Researcher: The target is a DUF1917 domain-containing protein from Streptomycetaceae: MPTTPPGKWLWFLPIRALDAGWRLVERAVWDGKLGPGAKVATLGNVFDGDPTRRPVVIFTADCTDEGDVHRVLVALRTLGINDALAYKTDEATALGEYGDRVSLYTSPAGTTKVVRRTPRYAAPA

The starting design is a 93-residue minibinder: MARRRRRPPPVFEFDDDDNRITPDGYLFMRFGGEIFIVKASALPYFLRHNEFARGSALELLEAFLDRLEEKYKDNPEAQKVLERFRRLVRRLR

Computed backbone of the complex, before any changes:
């Protein structure tokens, strides 16, 4: 039974920029330029961090499909989204090491690089 | 371009009456304090990814689909798109 979950690029915006940023991402998803969906938090969201910012979340269908994750990252850069970004998946139970959500990939600001994070507790293929 | 004429409301003015589907199979919807755009084929992944309580998330999504069926009751093409979403939701039970 495959358990390959989707994942998400996280783009945090100040509230004043949220409408413009969401419209940009929403349009791009609808036009097929990103992944299969996106979401934006409008009220006090479950995400940690600065209460003056809200995340715009850009889904990809398969967190292990690094080619697709990279394609979506490049598309985000083409839209002018140049912040440092983190890519996360829902908590993977990696034998209980932390149980927290862990960034699977990161992308340094202003680059099209996707840096893979290897779990400390990797099982053989 | 005609399928691009309706703009979504601003993020802070989006409410339950703005929930909709598109002829090309996208669901625009509000869950609590979040607004989504989701392709039908990604709906199972969206539900898993957003960490809804399993039963509650499905019940909420079914309620949204019921409202969209009512909203689009006289639109056969919309009903076909809604049935595709409904079938995917049923497979998650």

Where do they meet?

Modeller: Every structure and outcome here is computed, with no lab measurement behind it. The binder's third strand pairs with a target strand, with backbone hydrogen bonds from binder I35 and I37 to target V40 and A38. Binder side chains also cover a target helix bearing W22, E26, V29 and W30, while the binder's first helix lies against target P6, P36 and F59. Each step modifies the current lead, initially the starting design.

Researcher: If the T22→N + Y26→I + F28→I variant were made, would it lose grip on the target?

Modeller: Yes, its grip is predicted to loosen. All three new residues still touch target W30, but the pose shifts, and isoleucine cannot make the tyrosine's hydrogen bond to the backbone of target V29. That loss may contribute. The starting design remains the current lead.

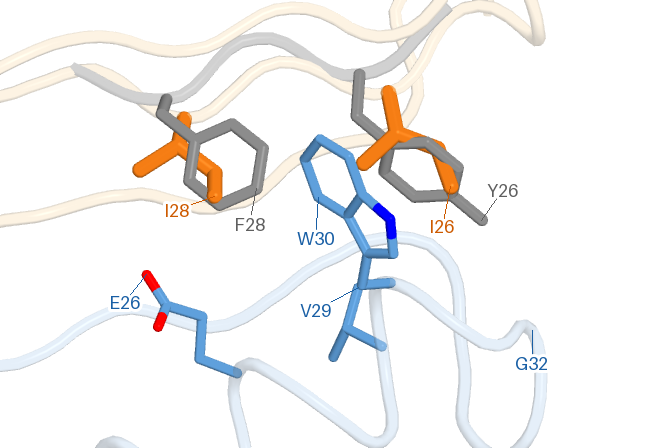
Y26→I and F28→I beside target E26, V29 and W30, with old side chains gray, new ones orange and target residues blue. Each close-up shows one of several predicted models, with close polar atoms joined by dashes; only those that persist from model to model count as bonds in the text.

Researcher: True or false: Y26→I + A42→F + N50→D strengthens binding.

Modeller: False; predicted binding gets weaker. Binder F42 reaches beyond target P36 to P6 and F59, and binder D50 forms salt bridges with target K8 and K39, though close to the like-charged D90. Again the pose shifts and the bond to target V29 disappears, which casts suspicion on the shared Y26→I.

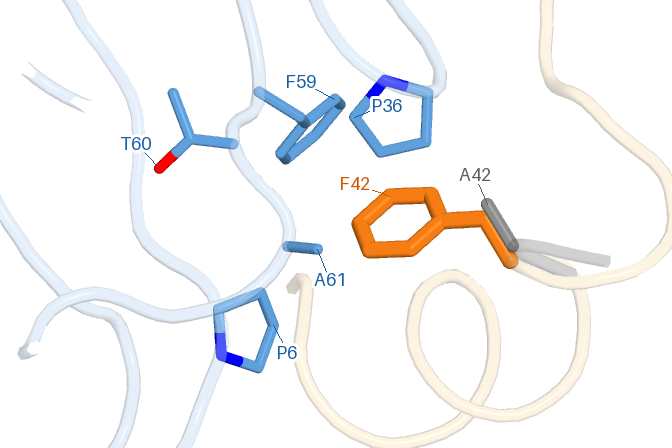
A42→F among target P6, P36 and F59.

Researcher: Does R20→K + I37→P + K39→R improve binding?

Modeller: No, modelled binding is far worse, and the binder cannot be placed reliably. Binder I37 had nestled among target W22, E26, V29 and W30 while pairing with A38. Proline lacks a backbone NH and suits strands poorly, making it a plausible cause, although its effect isn't isolated.

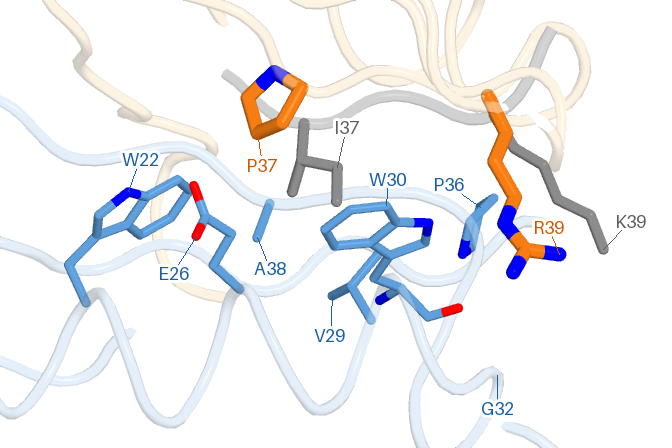
I37→P and K39→R, laid onto the earlier pose, near target W22, W30, P36 and A38.

Researcher: Tighter or looser after F28→I + N50→D + F64→V?

Modeller: Tighter, by prediction, and this becomes the current lead. Binder I28 keeps the phenylalanine's contact with target W30 but leaves E26. Binder position 50, previously without a stable partner, now grazes target D90, and position 64 has no consistent contact either way. These contacts don't explain the gain.

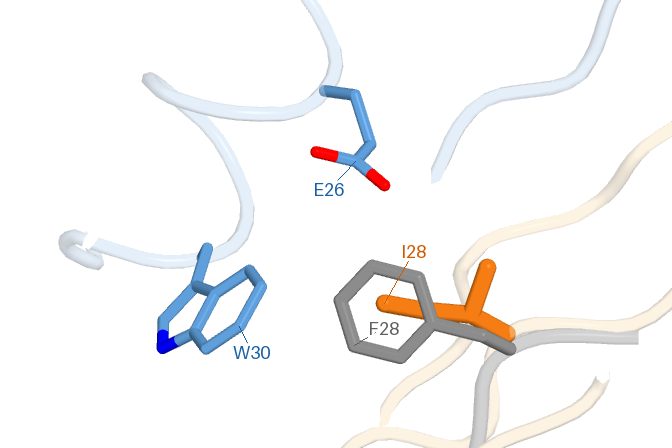
F28→I next to target E26 and W30.

Researcher: So if I introduce I37→T + A42→L, does binding go down?

Modeller: Yes, it is predicted to drop sharply, leaving no dependable pose. Threonine is branched like isoleucine, but smaller and polar, so it may suit the largely nonpolar patch around target W22 and V29 poorly. The leucine replacing the alanine against target P36 could also contribute.

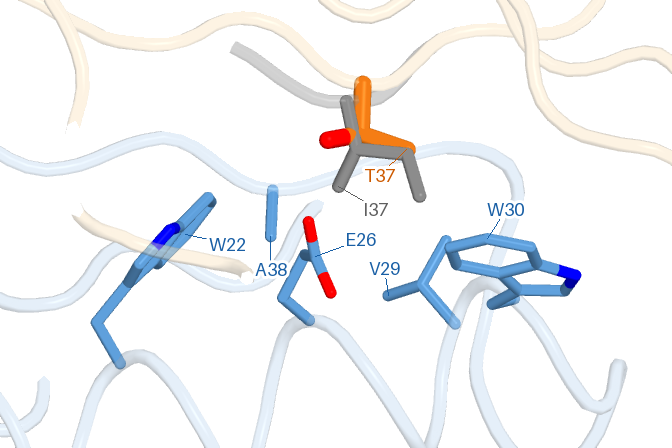
I37→T, laid onto the earlier pose, among target W22, E26, V29 and W30.

Researcher: Would a Y26→T + I28→L + E34→R variant lose grip?

Modeller: Yes, its computed grip loosens greatly. Binder E34 had a salt bridge with target K39, and arginine puts a positive charge beside that lysine instead. Binder T26 also lacks the tyrosine's bond to target V29, while L28 still covers target W30. Repulsion and the missing bond probably add up.

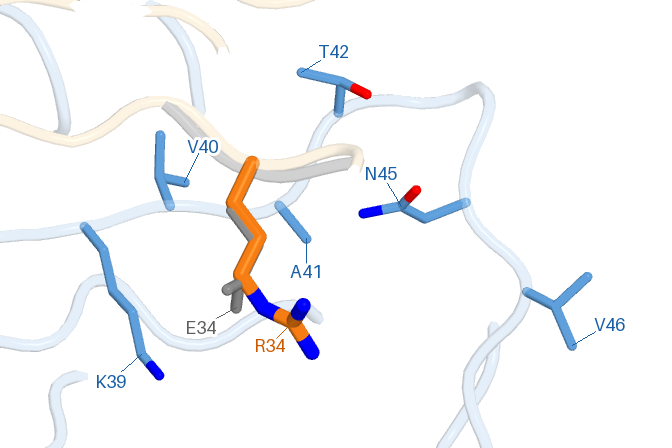
E34→R beside target K39, V40 and A41.

Researcher: True or false: P8→L + I35→A strengthens binding.

Modeller: False; binding is expected to be much weaker, and the pose is too uncertain to read. Binder P8 had rested on target R23 and E26, and binder I35 on target W22, V40 and T42. Alanine presumably leaves a gap over the paired strands, though the loop substitution may matter too.

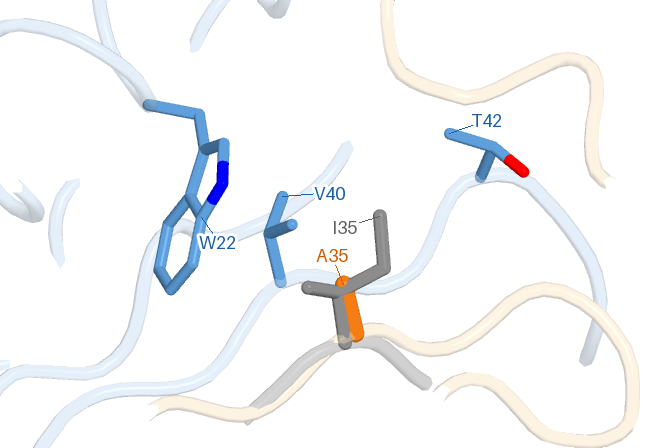
I35→A facing target W22, V40 and T42.

Researcher: Does A42→F + F46→M improve binding?

Modeller: Yes, the prediction improves, and both substitutions join the current lead. Binder A42 touched only target P36, whereas phenylalanine spans P6, P36 and F59. Binder F46 had covered that same patch, and methionine keeps just F59. The nonpolar patch may be better served by a ring at position 42. Still, A42→F also appeared in the second step's weaker variant, so its company seems to matter.

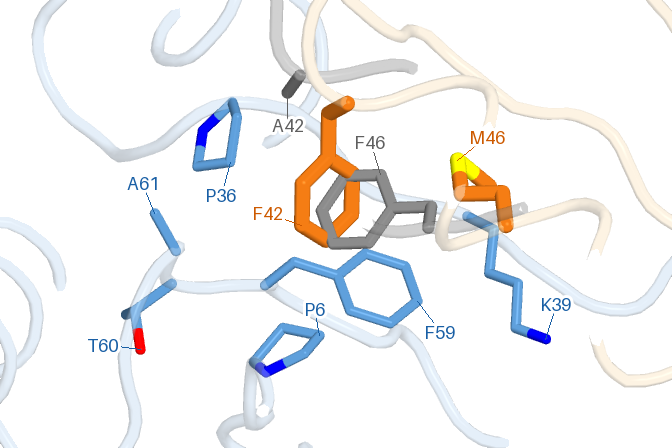
A42→F and F46→M against target P6, P36 and F59.

Researcher: Tighter or looser after V11→T + I37→W?

Modeller: Looser, as modelled. Binder T11 hydrogen-bonds to target D19 and still meets W22, but gives up valine's packing against L18, V40 and T42. Binder W37 keeps the strand pairing and helix contacts, yet stops packing against target A38. Either added polarity or added bulk could be responsible.

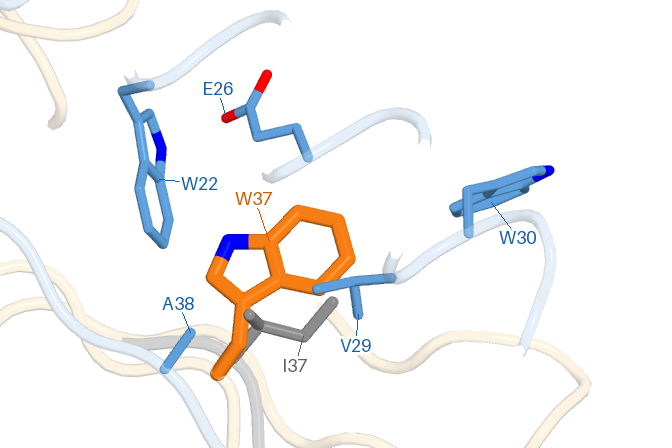
I37→W among target W22, E26, V29, W30 and A38.

Researcher: If I introduce P10→Q + F36→G, does binding go down?

Modeller: Yes, predicted binding drops. Binder Q10 makes fuller contact with target D19 than proline did, but glycine removes the ring that lay along target K39. Glycine also makes strands more flexible, so the paired strand may lose both packing and stiffness.

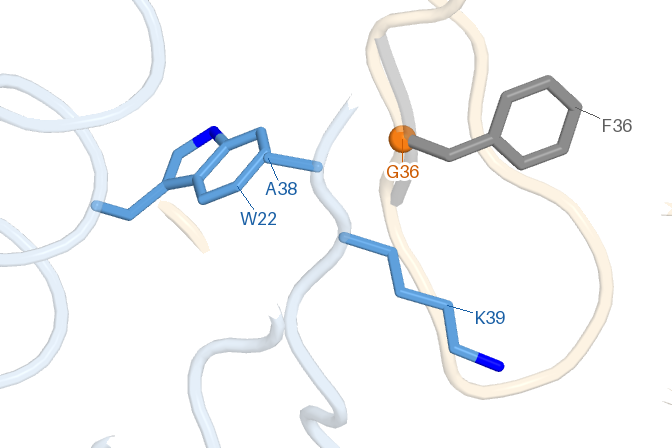
F36→G near target W22, A38 and K39.

Researcher: Would the binder lose grip with R20→A + V38→A?

Modeller: Yes, its grip is expected to loosen. Shortening binder R20 removes its contact with target W30. Binder position 38 only brushes target P36 and G37 with either side chain, so any cost there may be indirect, perhaps because valine supports a strand better than alanine.

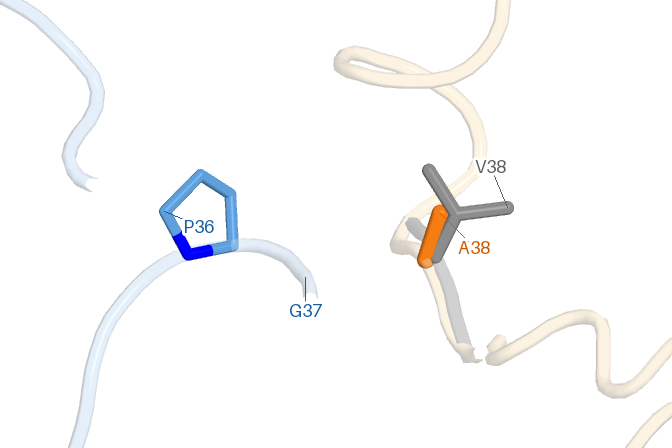
V38→A beside target P36 and G37.

Researcher: True or false: F12→I + D15→S + R20→A strengthens binding.

Modeller: False; computed binding is essentially unchanged, and the current lead stays. Binder I12 settles against target L18, D19, W22 and V40, where phenylalanine made only glancing contact, while position 15 remains unengaged. R20→A again gives up target W30, so that contact is either dispensable or offset by the new packing.

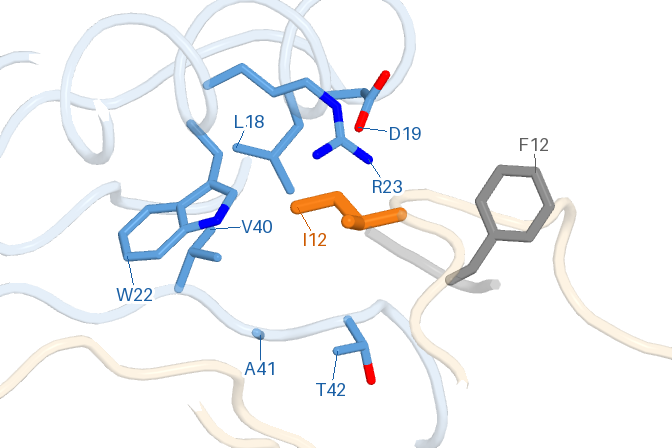
F12→I among target L18, D19, W22 and V40.

Researcher: Does T22→N + H49→E improve binding?

Modeller: No, it makes predicted binding worse, despite new polar contacts. Binder N22 adds a hydrogen bond to the backbone of target W30, and binder E49 forms salt bridges with target K8 and K39. But the glutamate also sits near target D90, which histidine had touched. Repulsion, or the cost of stripping water from polar groups, may outweigh the additions.

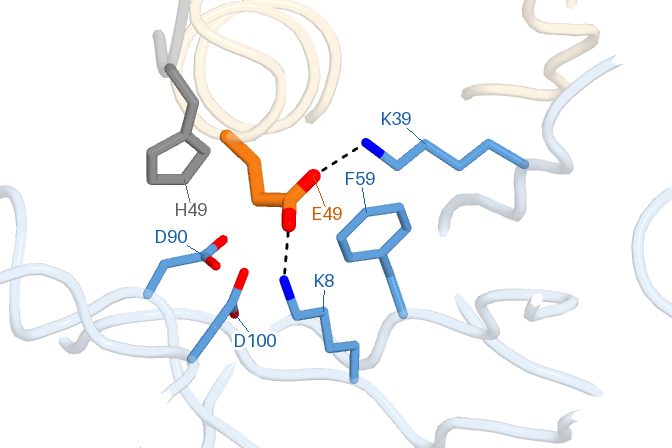
H49→E near target K8, K39, F59 and D90, with the old binder laid onto the new pose.

Researcher: Tighter or looser after P23→A + K39→R?

Modeller: Much looser in the prediction. Binder A23 loses proline's contact with target W30, while binder R39 keeps lysine's backbone bond and packing with target P36. That hardly explains so large a fall. Proline may help shape its loop, but K39→R was also in the third step's much weaker variant, so neither is cleared.

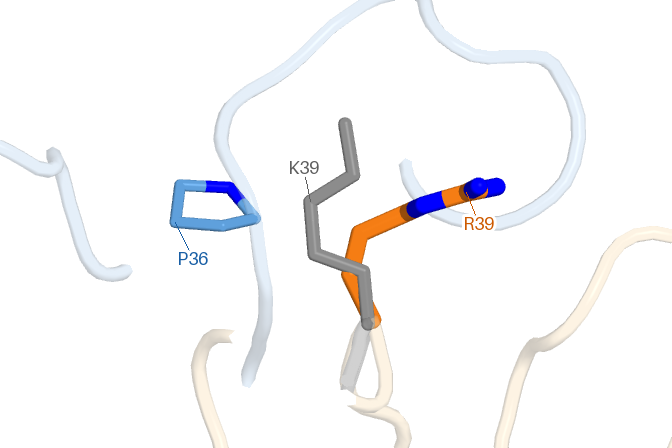
Binder K39→R beside target P36.

Researcher: So with R5→F + V11→Q + M46→Q, does binding go down?

Modeller: Yes, modelled binding drops steeply. Binder Q11 retains the backbone bond to target D19 but none of valine's packing, and binder Q46 only skims target F59. Replacing binder R5 removes both a salt bridge to target D31 and a like-charge approach to R27. Putting polar side chains on two nonpolar patches is a likely cost.

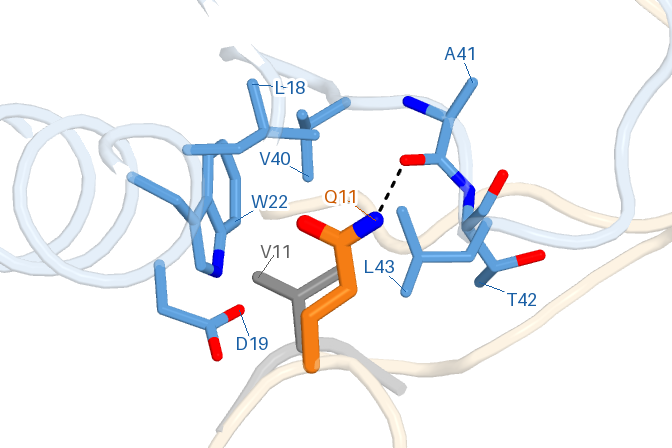
V11→Q near target L18, D19, W22, V40 and T42.

Researcher: If R20→K + F36→Y + I37→L were made, would it lose grip?

Modeller: Yes, a looser grip is predicted. Binder K20 and Y36 preserve the contacts with target W30 and K39, respectively. Binder L37 keeps its backbone pairing but no longer packs against target W30 or A38, suggesting that shape matters here as well as hydrophobicity.

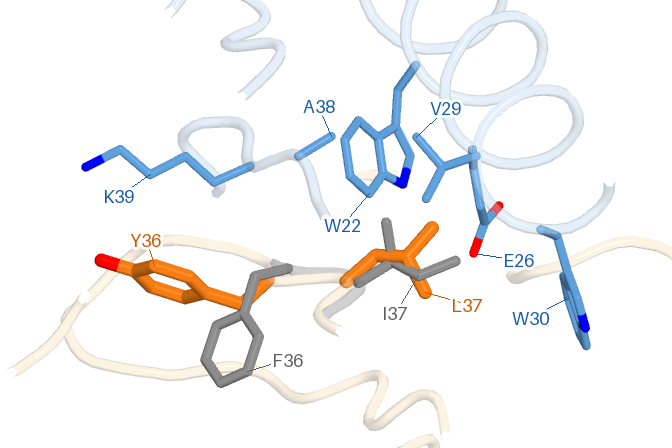
I37→L and F36→Y with target W22, V29, W30, A38 and K39.

Researcher: True or false: P8→D + I35→S + I37→L strengthens binding.

Modeller: False; computed binding weakens, and the pose moves. Binder D8 leaves target R23 and E26, binder S35 loses target T42, and binder L37 loses target E26 and W30. Both strand residues keep their backbone bonds, so pairing alone seems unable to make up for lost side-chain fit.

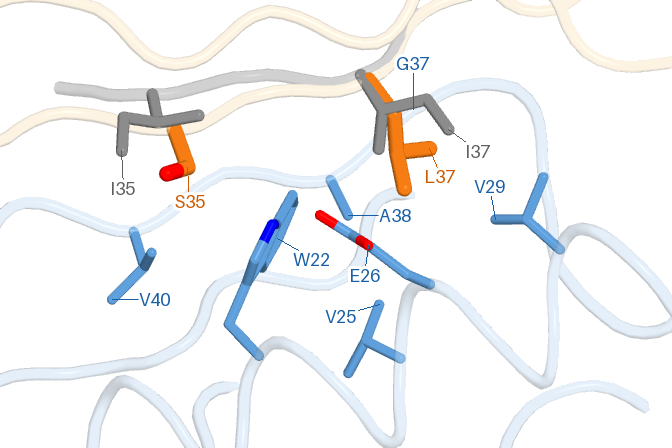
I37→L and I35→S near target W22, V29, A38 and V40.

Researcher: Does P10→K + F12→Y improve binding?

Modeller: No, binding is expected to worsen. The old residues lightly touched target D19, with the phenylalanine also brushing T42, and neither replacement holds a contact. Binder R7 also comes away from target R23. These small losses explain little, though removing proline may make the loop more mobile.

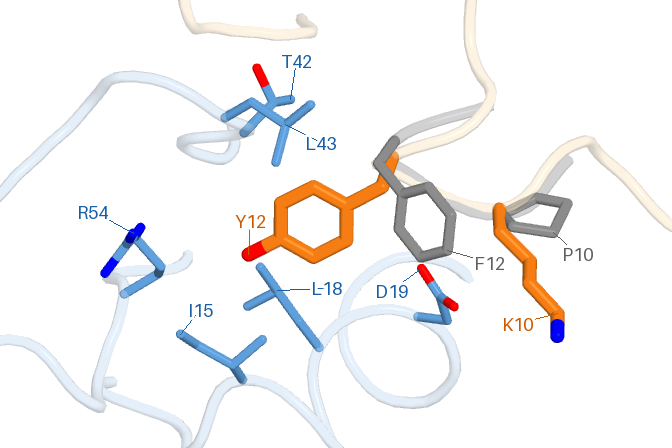
F12→Y and P10→K near target L18, D19 and T42.

Researcher: Tighter or looser after R4→K + R5→K + H49→R?

Modeller: Neither, really, in the prediction, so the current lead stands. Binder R49 adds a salt bridge to target D90, while binder K5 loses the one to target D31 and escapes the like-charged R27. Binder position 4 remains without a partner. These changes may cancel, or each may count for little.

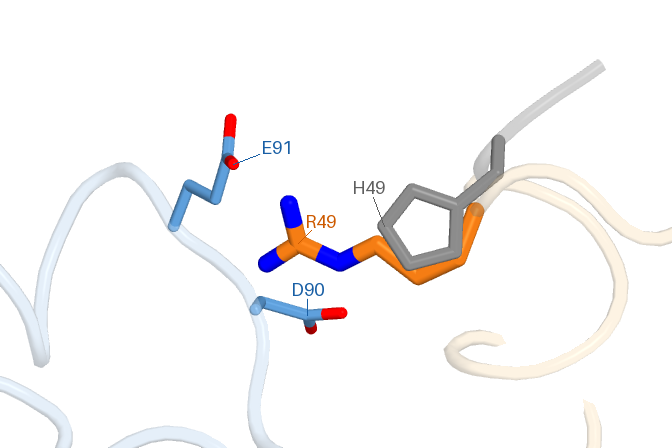
H49→R beside target D90 and E91.

Researcher: Which design comes out best overall?

Modeller: The one carrying F28→I + A42→F + F46→M + N50→D + F64→V. It has a confidently modelled interface and is predicted to bind far better than the start: MARRRRRPPPVFEFDDDDNRITPDGYLIMRFGGEIFIVKASFLPYMLRHDEFARGSALELLEAVLDRLEEKYKDNPEAQKVLERFRRLVRRLR

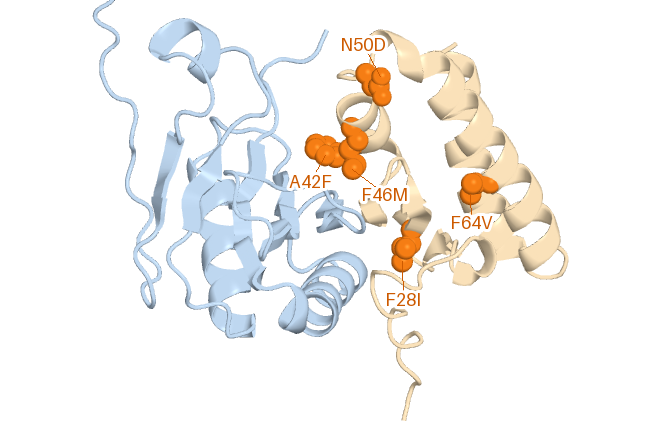
The whole final complex, with the target pale blue, the binder pale orange and side chains that differ from the start as orange spheres.

Researcher: What does this target want from a binder?

Modeller: Substitutions always came in groups, so individual preferences are inferences. The predictions favor an intact binder strand paired along target A38 to T42, with isoleucine at binder positions 35 and 37 packing around target W22. Every variant replacing either fared worse. On that strand they also favor an acidic residue at 34 and an aromatic one at 36, both against target K39.

Around this core, they favor binder Y26 bonding to the backbone of target V29, binder P23 and I28 against target W30, and a compact nonpolar V11 against target L18 and W22. Binder F42 with M46 suits the target patch of P6, P36 and F59, and lysine is the safer choice at binder 39.

They disfavor proline or glycine in the paired strand, polar replacements on the nonpolar patches, and a positive charge at binder 34. Extra salt bridges from binder 49 or 50 came with no predicted gain, so the predictions favor preserving the strand pairing and fitting nonpolar side chains closely around it.